# A nanobody against a Bacteroidota DUF4292 protein

The target is a DUF4292 domain-containing protein from Bacteroidota. The site spans helices, strands and loops, and mixes arginines with acidic and aromatic side chains.

Target sequence: MEKSFTFLFLLPFFLFACQPASSEKAANGEEPETAEANPAAKGFNAAESDERAISIADSVMQAMGGRKAWDNIRLLQWDFFGRRTLLWDKFTGDVRIEIPADSSVYIVNINTLSGMAREGGRVVENPDTLRARIQRANSIWINDSYWLAMPFKLKDSGVALKYLGKDTTQAGAPAYVLQLTFQEVGDTPENKYHVYVDAATYLVRQWAYFAKASDQEPAFVTPWDDYQQYGKILLSGNRGKRELANIKVLEKVPEGAFVSLGVLLSE

Starting nanobody: EVQLVESGGGLVQTGDSLRLSCAASGSIVSRFETAWFRQAPGKQRELVARVDSYGSTFYADFAKVRFTISRDTAKQTVYLQMSSLRPEDTAVYYCAVDIPGIDYWGQGTQVTVSS

Folding the sequences together gives this model.
Amino acid sequence: MEKSFTFLFLLPFFLFACQPASSEKAANGEEPETAEANPAAKGFNAAESDERAISIADSVMQAMGGRKAWDNIRLLQWDFFGRRTLLWDKFTGDVRIEIPADSSVYIVNINTLSGMAREGGRVVENPDTLRARIQRANSIWINDSYWLAMPFKLKDSGVALKYLGKDTTQAGAPAYVLQLTFQEVGDTPENKYHVYVDAATYLVRQWAYFAKASDQEPAFVTPWDDYQQYGKILLSGNRGKRELANIKVLEKVPEGAFVSLGVLLSE
Amino acid sequence: EVQLVESGGGLVQTGDSLRLSCAASGSIVSRFETAWFRQAPGKQRELVARVDSYGSTFYADFAKVRFTISRDTAKQTVYLQMSSLRPEDTAVYYCAVDIPGIDYWGQGTQVTVSS
């Protein structure tokens, strides 16, 4: 329900100096722009999440370009740490993964967990082996896409958000710290992230991964730096000593990308 | 901090067998993909074998017949059983683990196969 009460816009005349032109903007009668909605996924754990953490997550989405802009991106391509090249079709769930070091190409649909694979230069034909490779490819996509897109996924299914307070990144930036935990970890929901959100910009600037929530030290900490614009969204490629390189947003599926096991992306 | 310690290397003769071990800290072996790589003098490091967190294995062509990767998740240890060793297998052998996209490496163990 949008209620605009600018009915007092009026003034005539003649009368006159009671309507200061410059103070009209200070008059608070102007409606603010509505904030863009950022609805949580169905399985988001709102019950175990802090309201302030959710508010910060919504600000992160806005800083990254907004929920509508993210939902309208179809194809993301990137090189992960010099190890893999991924192409992800967000609209269909099709993912292509190329791993030059072992001459592997995987094509998987992340919704159906079906696909095809070439490994060591040979097409995987044994059904049990193929199922294992599709599972591995899905796990790679889960990991590698989280390194790229985590700021857009803070309210995804299975996530619980806690606000841990203010802190300073290793680079010295003031930040709000969010704890991310995941309920979809079967009988051991043990891992977590601490995500450092820049207090001035609301861009994620750093994260820490804990392999067990009880660990006193994270398994890794990396920055999230060098944000660049891709269409209407921002993406960060810098993780300190490592990078997500050759980041692309595509409008059209490259020919053969989800049907051919030949190398297409990492030439 | 992730720690990987290889052992079991040494000097052997052509045709011998060796078993390499990699002891990992924490619950690394049961939760993450682990692998053996090797690097001969003057050559690039190359994959020998890997085992994913579900226990599924992959072998490089040169290793497929003669080498076996295995793990003991109770001991958090990964093994490389090497048989029918040849001089071409002379290399430093490294254990590696992939912890959400970041690879960690042991310091390596030397295997030398004499003619």
């Amino acid at each position: 329900m949008e209620k605009s009460f600018t009915f007092l816009f009026l003034l005539p005349f003649f009368l006159f100096a009671c309507q200061p032109a410059s103070s009209e903007k200070a008059a608070n009668g102007e409606e603010p722009e509505t904030a863009e909605a950022n609805p949580a996924a169905k399985g988001f754990n709102a019950a175990e999440s802090d309201e302030r953490a959710i508010s910060i997550a919504d600000s992160v989405m806005q800083a990254m370009g907004g929920r509508k802009a993210w939902d309208n991106i179809r194809l993301l391509q990137w090189d992960f740490f010099g190890r893999r090249t991924l192409l992800w079709d967000k609209f269909t769930g099709d993912v292509r993964i190329e791993i030059p070091a072992d001459s592997s190409v995987y094509i998987v649909n992340i919704n159906t967990l079906s696909g095809m694979a070439r490994e060591g230069g040979r097409v995987v034909e044994n059904p049990d082996t193929l199922r294992a490779r599709i599972q591995r490819a899905n796990s790679i996509w889960i990991n590698d896409s989280y390194w790229l897109a985590m700021p857009f996924k803070l309210k995804d299914s299975g996530v619980a958000l806690k606000y841990l307070g203010k802190d300073t990144t290793q680079a010295g930036a003031p930040a709000y710290v969010l704890q991310l935990t995941f309920q979809e970890v079967g009988d051991t929901p043990e891992n977590k992230y601490h995500v450092y959100v820049d207090a001035a910009t609301y861009l994620v600037r750093q994260w820490a991964y804990f392999a067990k929530a009880s660990d006193q030290e994270p398994a890794f900490v990396t920055p999230w730096d060098d944000y660049q614009q891709y269409g209407k969204i921002l993406l960060s490629g810098n993780r300190g000593k490592r990078e997500l390189a050759n980041i692309k947003v595509l409008e059209k599926v490259p020919e053969g990308a989800f049907v051919s096991l030949g190398v297409l992306l990492s030439e | 901090e992730v720690q990987l310690v290889e052992s079991g290397g040494g000097l052997v003769q052509t045709g011998d067998s060796l078993r390499l071990s990699c002891a990992a800290s924490g619950s690394i072996v049961s939760r993450f993909e682990t692998a053996w790589f090797r690097q001969a003098p003057g050559k690039q490091r190359e994959l020998v074998a890997r085992v994913d967190s579900y226990g599924s294995t992959f072998y490089a062509d040169f290793a497929k017949v003669r080498f076996t990767i295995s793990r003991d998740t109770a001991k958090q240890t990964v093994y490389l059983q090497m048989s029918s060793l040849r001089p071409e297998d002379t290399a430093v052998y490294y254990c590696a683990v992939d912890i959400p996209g970041i690879d960690y490496w042991g310091q390596g163990t030397q295997v030398t196969v004499s003619s």

Every structure and every mutation's effect here is computed, with nothing measured. Numbering is sequential along each chain and follows no antibody scheme. Each step mutates the template, meaning the best design so far.

## CDR1 and the end of CDR2

Problem 1. The nanobody's E33, in CDR1, forms a salt bridge with target R136. Is E33W positive, negative or null for affinity?

Solution. Strongly negative, by prediction, so the template stays. The variant has no reliable pose to inspect, but tryptophan removes the charge that pairs with R136 and adds considerable bulk. Either could hurt.

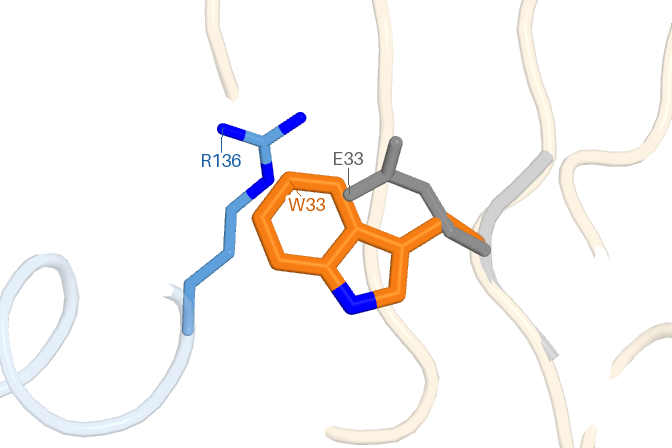
E33W laid onto the template's pose beside target R136, with the old side chain gray, the new one orange and target residues blue. In every panel, a dashed line is a polar contact in that particular model; the discussion ignores those that don't recur across predictions.

Problem 2. F58, in CDR2, rests against target E119. Should F58L go into an affinity-maturation round?

Solution. No; it is expected to undermine binding severely. The nanobody's placement becomes uncertain. Leucine is also hydrophobic, so the ring's size or flat face may be what matters.

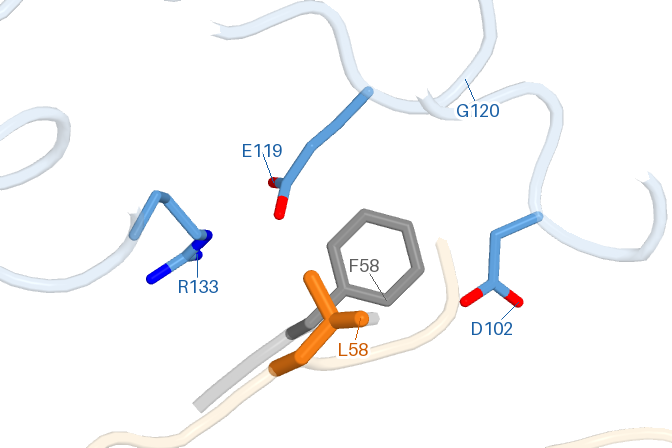
F58L with target D102, E119, G120 and R133.

Problem 3. R31, in CDR1, forms a salt bridge with target E190, lies against A211 and hydrogen-bonds to its backbone. What happens to affinity with R31F?

Solution. Predicted affinity falls steeply, and no convincing complex emerges. Phenylalanine's side chain offers neither charge nor a hydrogen-bond donor, which plausibly explains the loss.

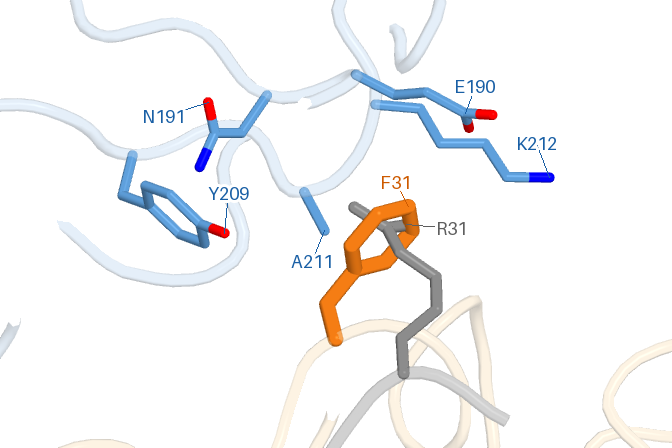
R31F with target E190, Y209, A211 and K212.

Problem 4. E33Y puts a phenol in place of the acid that pairs with target R136. Would it be worth keeping?

Solution. No, modelled binding declines sharply, leaving the pose unresolved. Tyrosine can hydrogen-bond, but like tryptophan it is large and neutral, apparently a poor substitute for a carboxylate beside arginine.

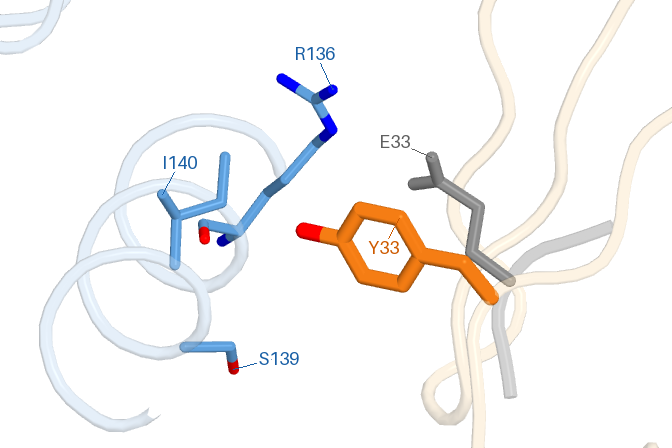
E33Y with target R136, S139 and I140.

Problem 5. R31H+F58R changes both the CDR1 contact with target E190 and A211 and the CDR2 contact with E119. Is the pair positive, negative or null?

Solution. The prediction is heavily negative, with no dependable pose. Histidine is shorter than arginine and mostly uncharged, while R58 gives up the ring, even if it could pair with E119. Either mutation may be responsible. The starting design remains the template.

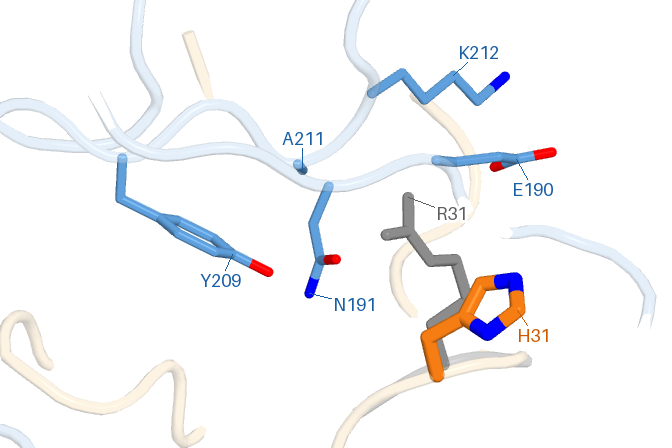
R31H laid onto the template's pose, with target E190, A211 and K212.

## Along CDR2 and across to CDR3

Problem 6. T57, in CDR2, hydrogen-bonds through its backbone to target R133. Should T57I be taken into maturation?

Solution. Yes; it boosts predicted binding greatly and enters the template. I57 keeps the backbone bond. Elsewhere, binder Y54 gains a hydrogen bond to target S139, binder R50 loses its bond to target Y106, and binder P100 loses contact with target F220. These shifts do not readily explain so large a gain. Perhaps isoleucine steadies the local backbone.

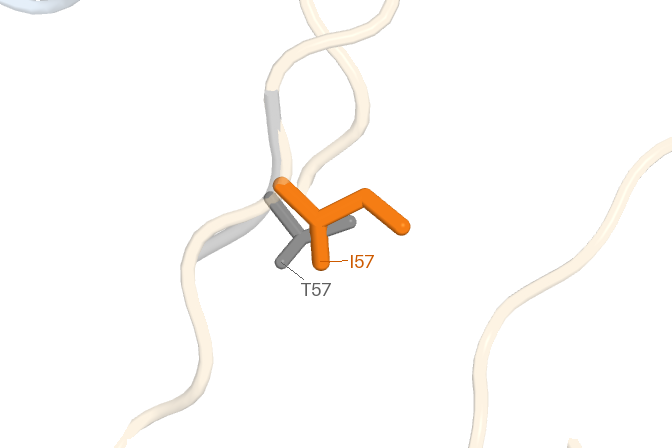
T57I, with no target residue near enough to be drawn.

Problem 7. The nanobody's Y54 now leans on target Q135 and hydrogen-bonds to S139. What does Y54R do to affinity?

Solution. Computed affinity holds about steady, and the template keeps tyrosine. R54 makes the same contacts, suggesting that its long chain and polar tip can stand in for the ring and hydroxyl.

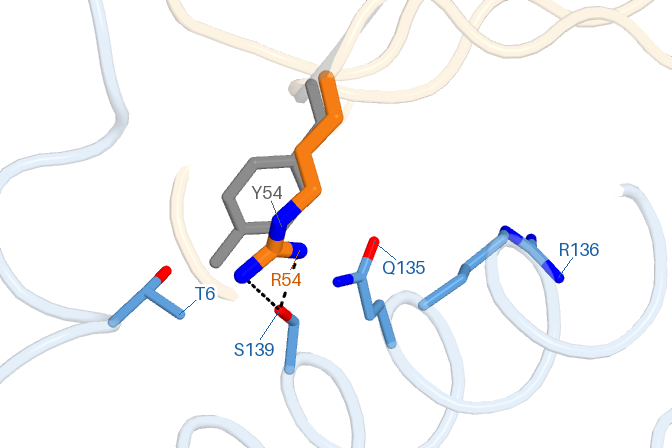
Y54R with target Q135, R136 and S139.

Problem 8. In this template, R31 touches target A211 and K212 and bonds to the A211 backbone. I102, in CDR3, nestles against target W147, F220 and R242. Would R31D+I102F be worth adopting?

Solution. No, predicted binding drops a long way, and the nanobody cannot be placed with confidence. Aspartate reverses the charge near target E190, and phenylalanine may crowd the space that isoleucine fills. This step cannot separate the two effects.

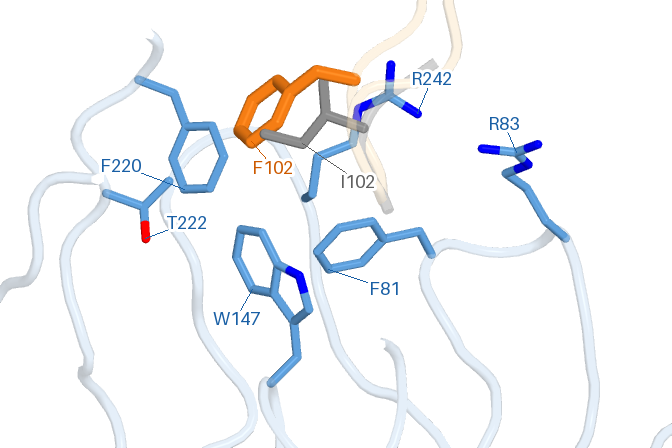
I102F with target F81, W147, F220 and R242.

Problem 9. Binder Y54 contacts target Q135 and S139. D103, in CDR3, lies against target R83 and holds R242 through a salt bridge and a backbone hydrogen bond. How would you rate Y54F+D103E?

Solution. Positive, by prediction, and both mutations join the template. F54 loses the hydrogen bond but sits against Q135 and S139. E103 stays against R83 and moves its salt bridge there from R242. Glutamate's longer reach may help, or the less polar ring may suit the helix; neither is tested alone.

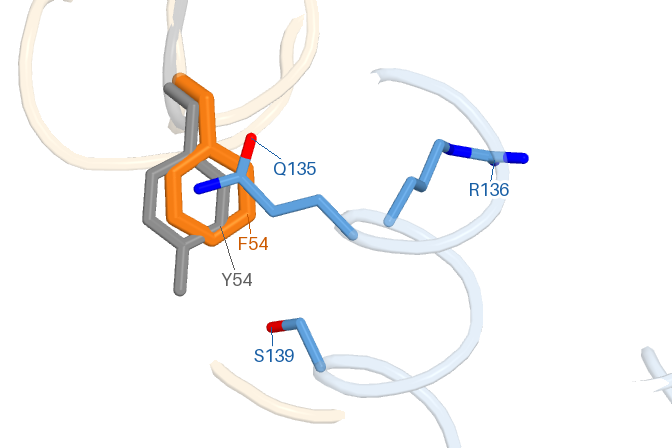
Y54F with target Q135, R136 and S139.

## The middle of CDR3

Problem 10. The nanobody's P100 touches target Y209, and its backbone hydrogen-bonds to W147. Does P100A belong in a maturation round?

Solution. Yes; modelled binding improves, and the mutation is carried forward. A100 keeps those contacts, adds a backbone hydrogen bond to target N143 and reaches F220. Binder I99 settles against target Y209, while binder R31 no longer packs against target A211. Removing proline's ring frees a backbone NH and loosens the loop, which may allow a closer fit.

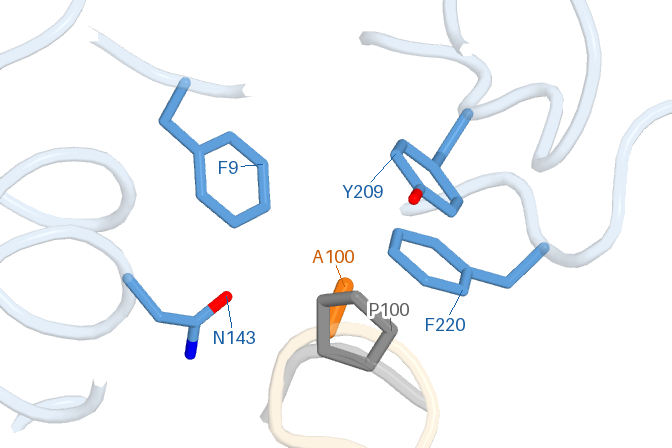
P100A with target N143, Y209 and F220.

Problem 11. Binder A100 now engages target N143, W147, Y209 and F220, and the backbone of neighboring G101 bonds to target R83. Where does affinity go with A100S+G101Y?

Solution. It is predicted to plunge, so the template is unchanged. Without a trustworthy pose, the cause is a guess. Serine brings a hydroxyl to an aromatic surface, and tyrosine may lack the room or backbone freedom to replace glycine.

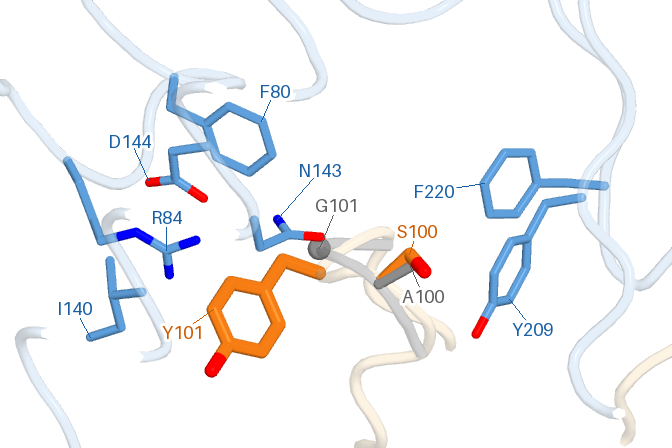
A100S+G101Y with target F80, R84, N143, Y209 and F220.

## Around target S139 and A219

Problem 12. S53, in CDR2, has no consistent contact with the target. Would S53N be worth keeping?

Solution. Not especially; expected binding hardly changes, and serine stays. N53 only grazes target S139, probably too lightly to matter.

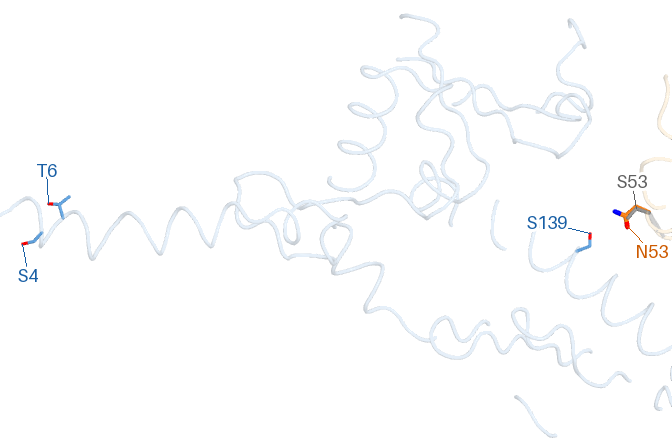
S53N with target S4, T6 and S139.

Problem 13. The nanobody's E33 still pairs with target R136. Is E33H positive, negative or null?

Solution. Negative in the prediction, so glutamate stays. H33 loses the salt bridge and merely brushes target S139. Binder D52 switches from packing against R136 to a salt bridge with it, and binder F54 shifts from S139 to R136. This apparently fails to compensate. All three replacements of E33 remove its charge, the likeliest shared cause.

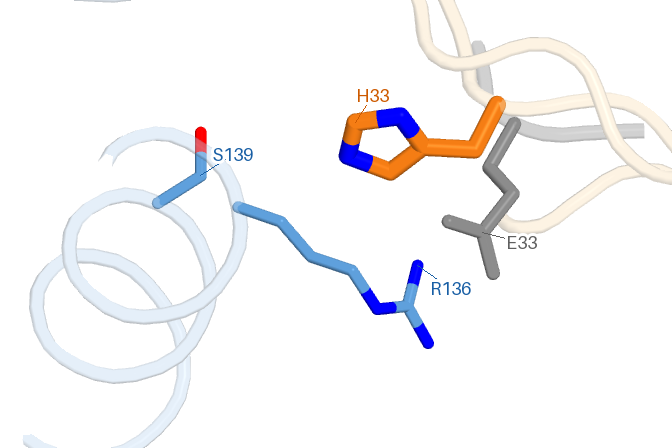
E33H with target R136 and S139.

Problem 14. Y104, in CDR3, hydrogen-bonds to the backbone of target A219. Should Y104W go forward for maturation?

Solution. It is optional; predicted binding is about the same, and the template retains tyrosine. W104 loses the bond and makes only glancing contact with A219, which suggests that the bond contributes little.

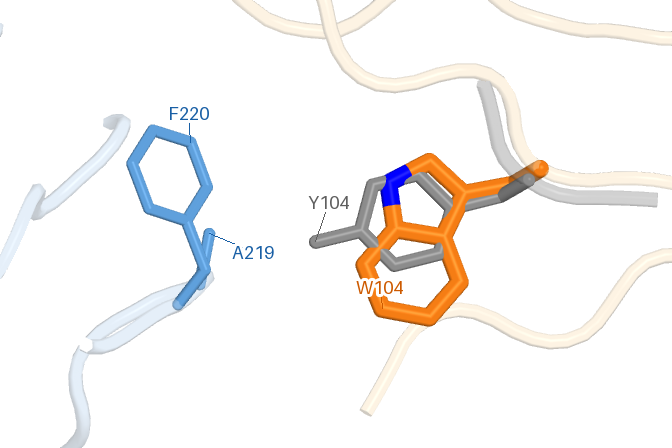
Y104W with target A219 and F220.

## The whole interface

The best design carries Y54F+T57I+P100A+D103E and is predicted to bind far better than the starting nanobody.

Final sequence: EVQLVESGGGLVQTGDSLRLSCAASGSIVSRFETAWFRQAPGKQRELVARVDSFGSIFYADFAKVRFTISRDTAKQTVYLQMSSLRPEDTAVYYCAVDIAGIEYWGQGTQVTVSS

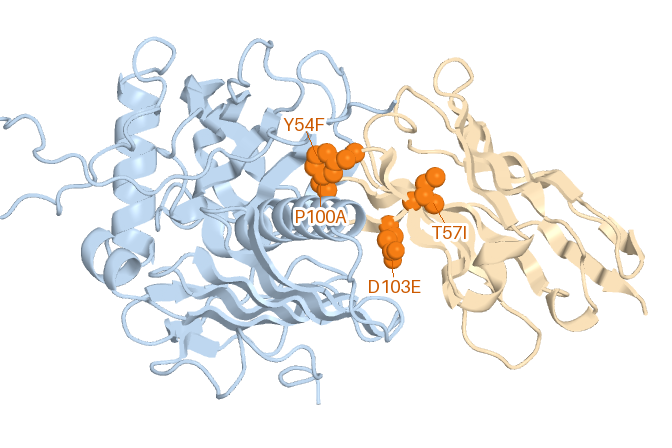
The final complex, with the target pale blue, the nanobody pale orange and side chains that differ from the start as orange spheres.

What does this target want from a binder? The predictions favor matched charges in CDR1: arginine at 31 for target E190 and the A211 backbone, and glutamate at 33 for target R136. The modelled interface also pairs binder R50 with target D102 and E119, binder D61 with target R122, and binder D98 with target R83, though no step tests these.

In CDR2, they favor isoleucine at 57 and phenylalanine at 58, against target E119. In CDR3, they favor small residues, A100 and G101, whose backbones bond to the target, followed by I102 against target W147 and F220. F54 and E103 are supported as a pair, while positions 53, 54 and 104 appear to allow some variation.

The predictions argue against neutral rings at 31 or 33 and against leucine at 58. An acid at 31, arginine at 58, serine at 100 and added bulk at 101 or 102 also look risky, though each is tried only in combination.